# Substitutions in a nanobody against Anabaena CcbP

The surface covered by this nanobody was an acidic stretch of helices and neighbouring loops, with hydrophobic side chains exposed between the carboxylates. It belongs to CcbP, a calcium-binding protein from Anabaena. All structures and outcomes here came from structure prediction, and none was tested experimentally.

Target sequence: MTDRDEEREERIEMEIIVDAYTQDEQAVGWITYLEETMDFPFEVQCIEELEVSPLKKGETVRVLGMPSVEPSLRQQFVTIEWNDRKLGVPLKQLEPVEASDDTEQAVSDWHYWLNR

Starting nanobody: EVQLVESGGRLVRTGGSLRLSCAASGFLDSVKSMGWFRQAPGKEREVVAAIILKLDVAWHADSVKGRFTISRDNAKNTVYLQMNSLKPEDTAVYYCAAGGPLYGRRPPVDYWGQGTQVTVSS

Numbering runs sequentially along each chain and follows no antibody scheme. In the starting model, CDR2 residues K54, L55, V57 and W59 lay across target D24, E25, V28, I31, E35 and S68. In CDR3, Y103 hydrogen-bonded to the backbone of target I16, R105 rested on target Y21, and R106 paired with target D19. Framework K65 formed a salt bridge with target D24. Each variant was built from and compared with the parent sequence, meaning the best design up to that point.

## V57→Y

V57 in CDR2 rested against target S68. The predicted consequence of tyrosine was a loss in complex formation. No reliable pose emerged, so crowding by the larger side chain is only an inference.

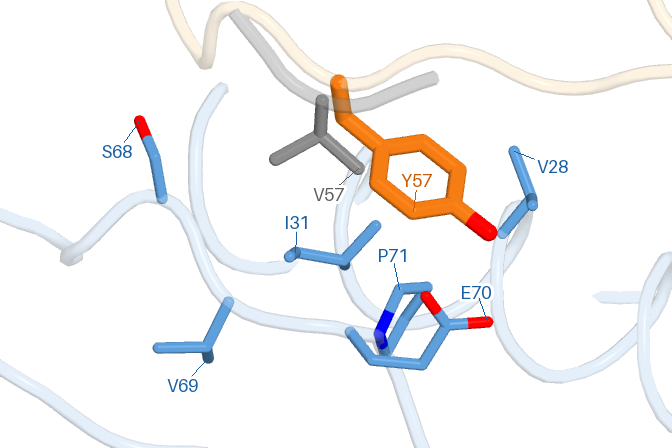
V57→Y, with the old side chain gray, the new one orange, and target V28, I31, S68, V69, E70 and P71 blue. Dashes in these pictures mark polar contacts in a single prediction; some don't hold up in repeat predictions, and the text doesn't count them.

## K32→E

K32 in CDR1 only grazed target E36. The charge reversal was computed to be unfavorable for binding. The nanobody could not be placed with confidence, plausibly because a new carboxylate would repel target E36.

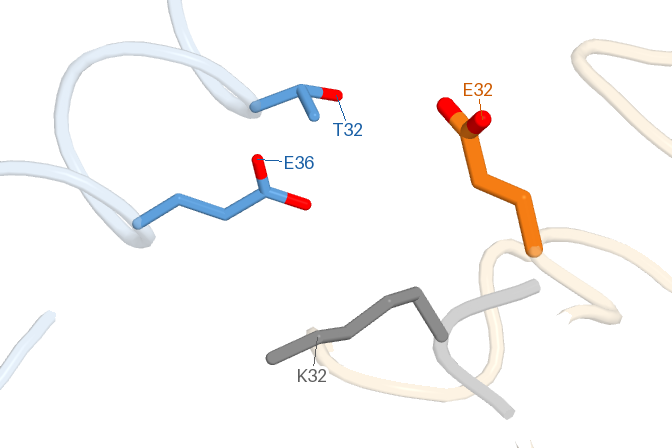
K32→E beside target T32 and E36.

## L102→Q

L102 in CDR3 had no lasting contact with the target. When glutamine was modeled, it appeared to enhance binding, and this variant became the parent sequence.

Q102 lay against target V28 and made a backbone hydrogen bond with T32. Binder P101 gained contact with target E36, and binder Y103 gained target T32 and Y33 while losing A20. Binder V57 left target S68, and binder D62 no longer sat near the like-charged target D24. The benefit may have come from this wider resettling along the helix.

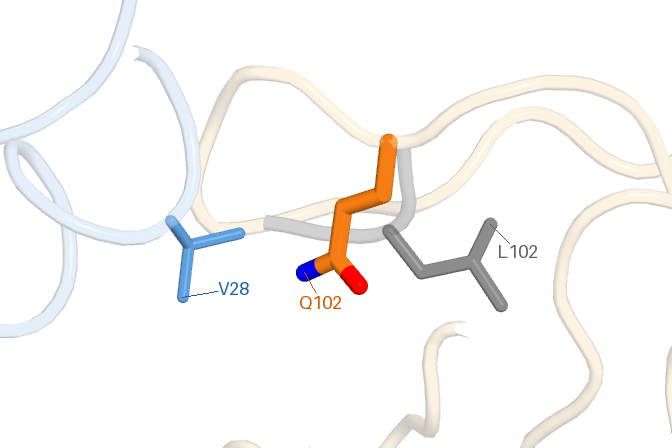
L102→Q next to target V28.

## R106→H

R106 in CDR3 now just brushed target D19. The variant was predicted to bind about as strongly as the parent sequence and was not kept. H106 held no steady contact, while binder Y103 picked up target I16. The arginine's charge seemed to matter little here.

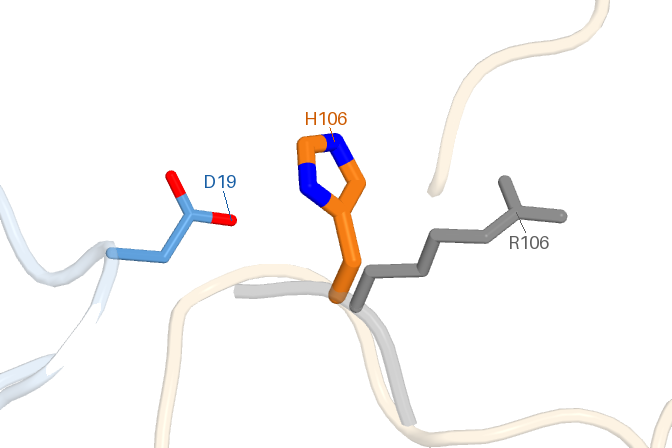
R106→H near target D19.

## D29→S

D29 in CDR1 made no consistent target contact. Serine made essentially no difference to computed complex formation, so the parent sequence stayed. S29 found no partner either, which probably explains the indifference.

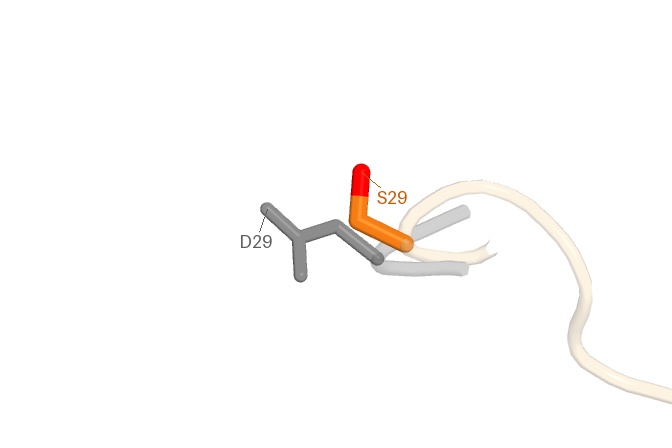
D29→S, with no target residue near enough to draw.

## D110→Y

D110 in CDR3 also lacked a steady target partner. Tyrosine was predicted to be strongly unfavorable for binding in this parent sequence. The model settled on no dependable pose, and direct contacts did not explain the loss.

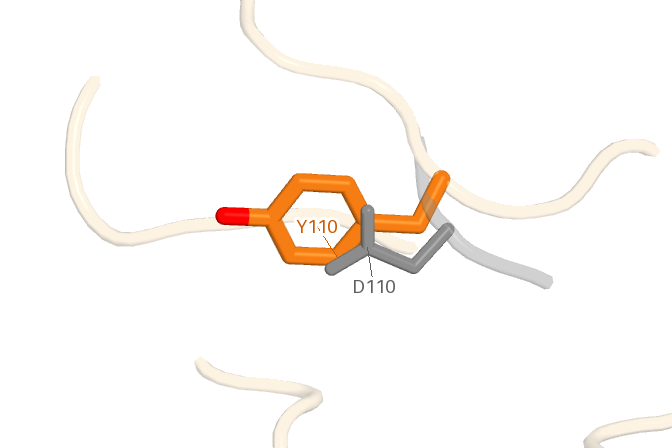
D110→Y, with no target residue within drawing range.

## L55→D + Y103→F + R105→G

Binder L55 touched target E35 and M66 and made a backbone hydrogen bond with S68. Binder Y103 lay on target T32 and Y33. Binder R105 leaned on target Y21, formed a salt bridge with E25, and bonded backbone to backbone with D19. Modeled together, the substitutions appeared to impair binding severely.

The complex had no trustworthy geometry. Adding an acid near target E35, removing a hydroxyl and deleting a salt bridge could each have hurt, but their effects were not separated.

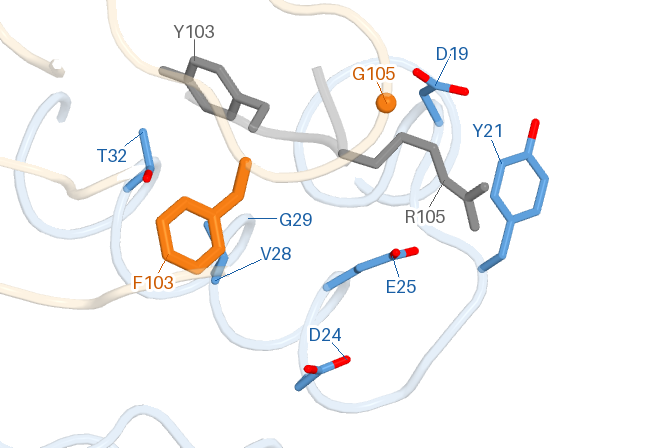
Y103→F + R105→G laid onto the earlier design's pose, with target D19, Y21, D24, E25, V28, G29 and T32.

## Q102→H

Binder Q102 contacted target V28 and had its backbone hydrogen bond with T32. The histidine variant was expected to bind far more weakly than the parent sequence. Its placement was uncertain; perhaps a rigid ring could not fit against the helix as flexible glutamine did.

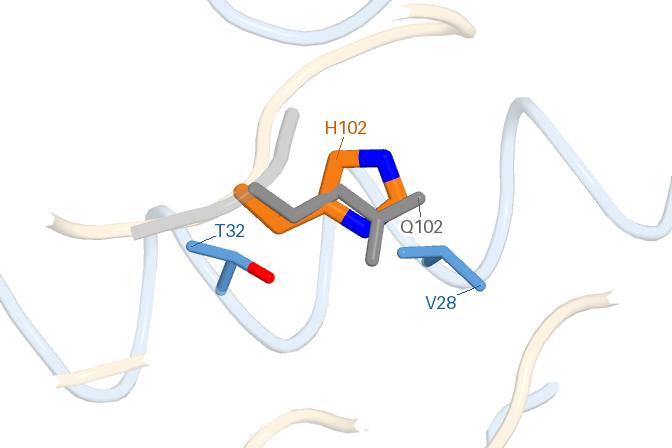
Q102→H beside target V28 and T32.

## R106→N

Binder R106 had only glancing contact with target D19. For asparagine, the computed consequence was a large loss in complex formation, with no convincing pose. Since histidine had been tolerated, lost charge alone was an unlikely cause, and so faint a contact left the result unexplained.

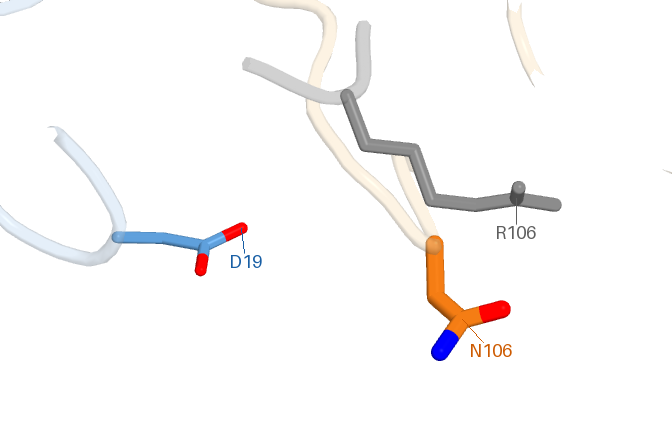
R106→N laid onto the earlier design's pose, near target D19.

## L28→I

L28 in CDR1 did not steadily engage the target. Isoleucine was neutral for predicted binding and was not carried forward. It made no lasting contact either, as might be expected of a conservative swap outside the interface.

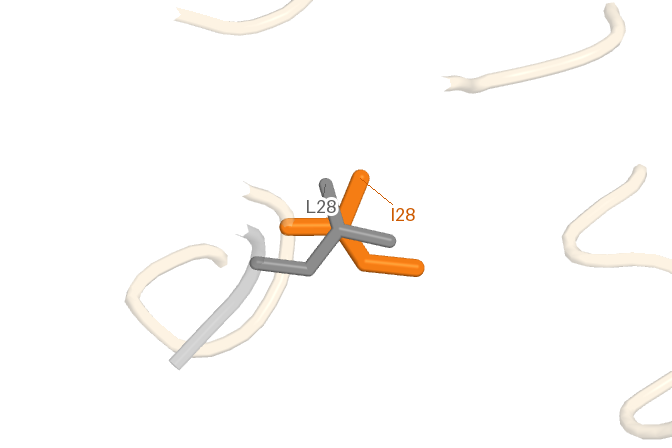
L28→I, with no target residue close enough to show.

## P101→K

P101 in CDR3 sat against target E36. Lysine appeared to impair modeled binding greatly. No pose was secure enough to reveal new contacts. Although lysine can pair with glutamate, proline's restraint on the loop may have mattered more.

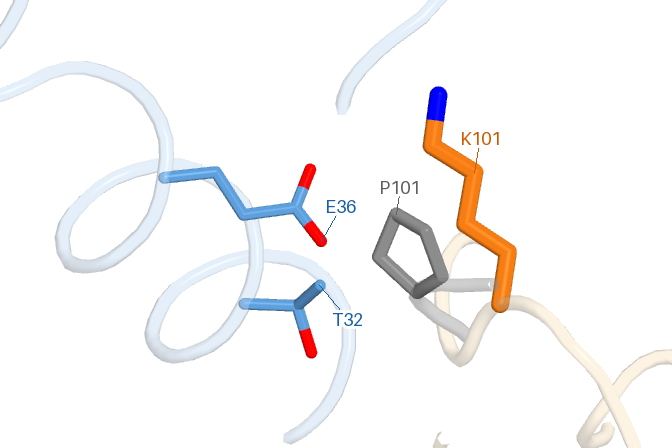
P101→K beside target T32 and E36.

## K54→R + P101→S + Q102→S

Binder K54 formed a salt bridge with target E35, while binder P101 and Q102 together covered target E36, V28 and T32. This variant was predicted to bind much more weakly than the parent sequence, and its position on the target was unresolved. Arginine preserved the charge but changed its geometry, and two serines may have loosened CDR3. No single substitution could be blamed.

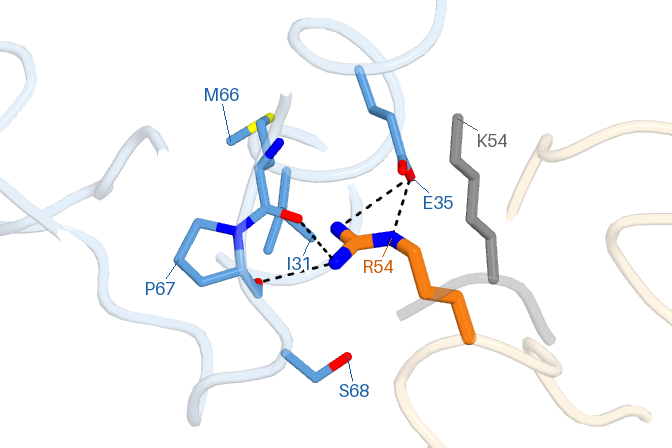
K54→R with target I31, E35, M66, P67 and S68.

## P107→L

P107 in CDR3 had no persistent target contact. Leucine brought a predicted gain in complex formation and joined Q102 in the parent sequence.

L107 made no steady contact itself, but binder Y103 now also reached target E15, I16 and G29. The effect was probably indirect: removing this proline may have let the loop seat its tyrosine more fully.

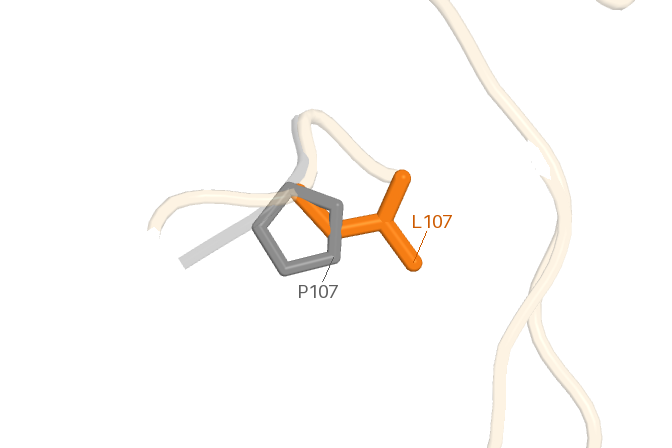
P107→L, with no target residue near enough to appear.

## V57→M

Binder V57 by now rested on target P71. Methionine was computed to be highly unfavorable for binding.

M57 touched target V28 and I31 as well as P71. However, binder Y103 lost target E15, and binder R105 and R106 lost their backbone bond and packing, respectively, with target D19. As suspected for tyrosine, extra bulk here may have disturbed the overall fit despite the added local contact.

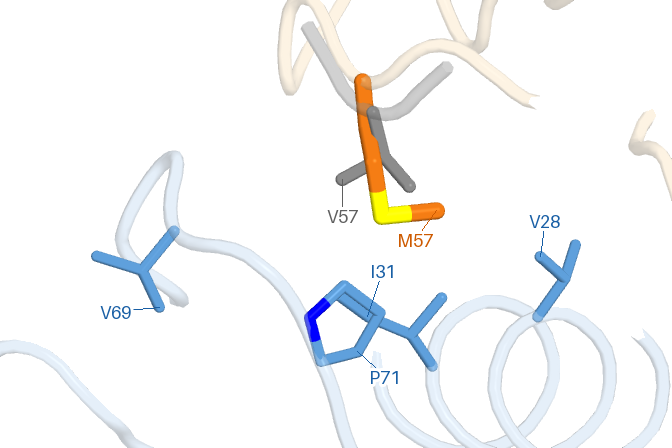
V57→M among target V28, I31, V69 and P71.

## R106→H + P108→D + D110→Y

In CDR3, R106 lay against target D19, whereas P108 and D110 had no stable target partners. The modeled combination appeared to enhance binding, and all three substitutions entered the parent sequence.

H106 kept the contact with target D19, D108 and Y110 made no steady contact, and binder V57 gained target I31. In the earlier parent sequence, R106→H alone had been neutral and D110→Y very damaging. L107 or D108 may have changed what the loop tolerated, but no substitution could be credited individually.

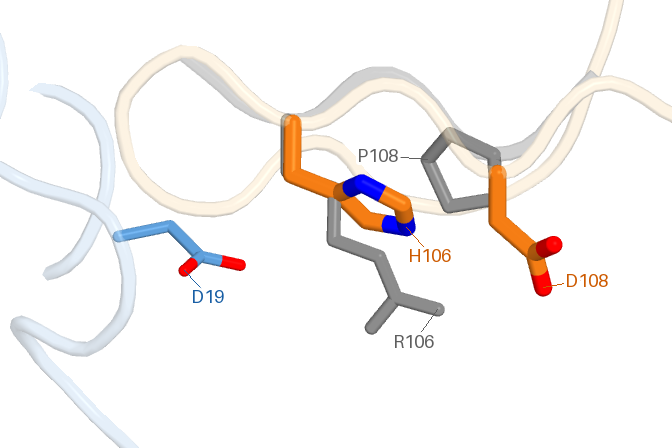
R106→H + P108→D near target D19.

## W59→H

W59 in CDR2 leaned on target E25. With histidine, the nanobody was expected to bind far more weakly than the parent sequence, which was retained. H59 touched target D24, E25 and V28, but binder H106 lost target D19. The smaller ring may have supported the pose less well than the broad indole.

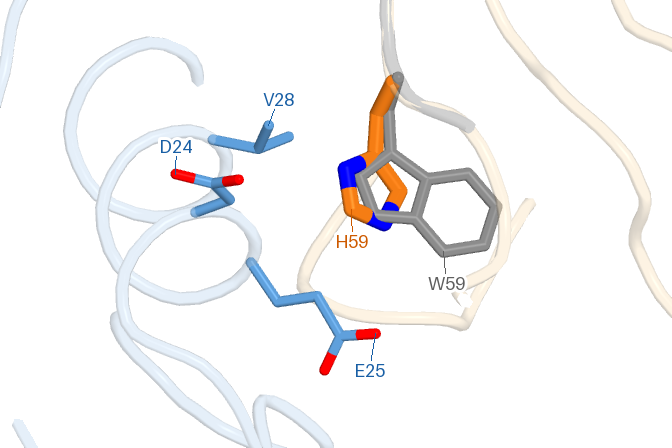
W59→H beside target D24, E25 and V28.

## The resulting design and what CcbP asked of it

The best design carried L102→Q + R106→H + P107→L + P108→D + D110→Y. It was predicted to bind far better than the starting nanobody, with moderate confidence in the modeled interface.

Final sequence: EVQLVESGGRLVRTGGSLRLSCAASGFLDSVKSMGWFRQAPGKEREVVAAIILKLDVAWHADSVKGRFTISRDNAKNTVYLQMNSLKPEDTAVYYCAAGGPQYGRHLDVYYWGQGTQVTVSS

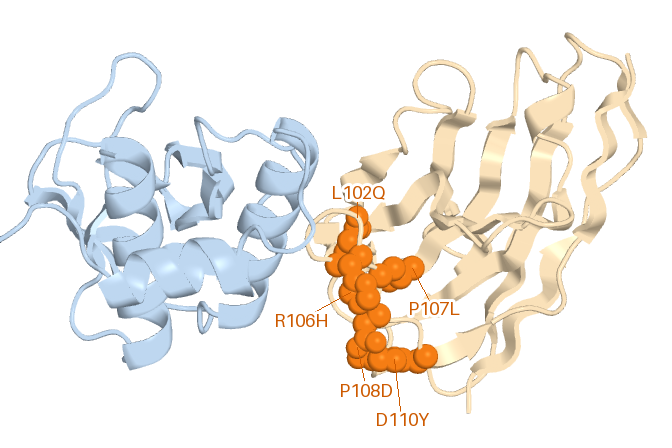
The whole final complex, with the target pale blue, the binder pale orange and side chains that differ from the start as orange spheres.

The predictions favored positive side chains facing the target's acids. Binder K32, K54, K65 and R105 formed salt bridges with target E36, E35, D24 and E25, respectively, although only K32 was tested alone. In CDR2, the favored design had hydrophobic L55 against target M66, compact V57 against target I31 and P71, and a large aromatic, W59, on target E25.

In CDR3, the predictions favored rigid P101, flexible polar Q102 and aromatic Y103 along the target's helices, with H106 beside target D19. Binder positions 107 to 110 seemed to act indirectly, and the outcome with Y110 depended on its sequence context. The changes to avoid, according to the models, were new acids facing target E35 or E36 and, on the binder, more bulk at 57, histidine at 59, asparagine at 106, or replacement of P101 or Q102.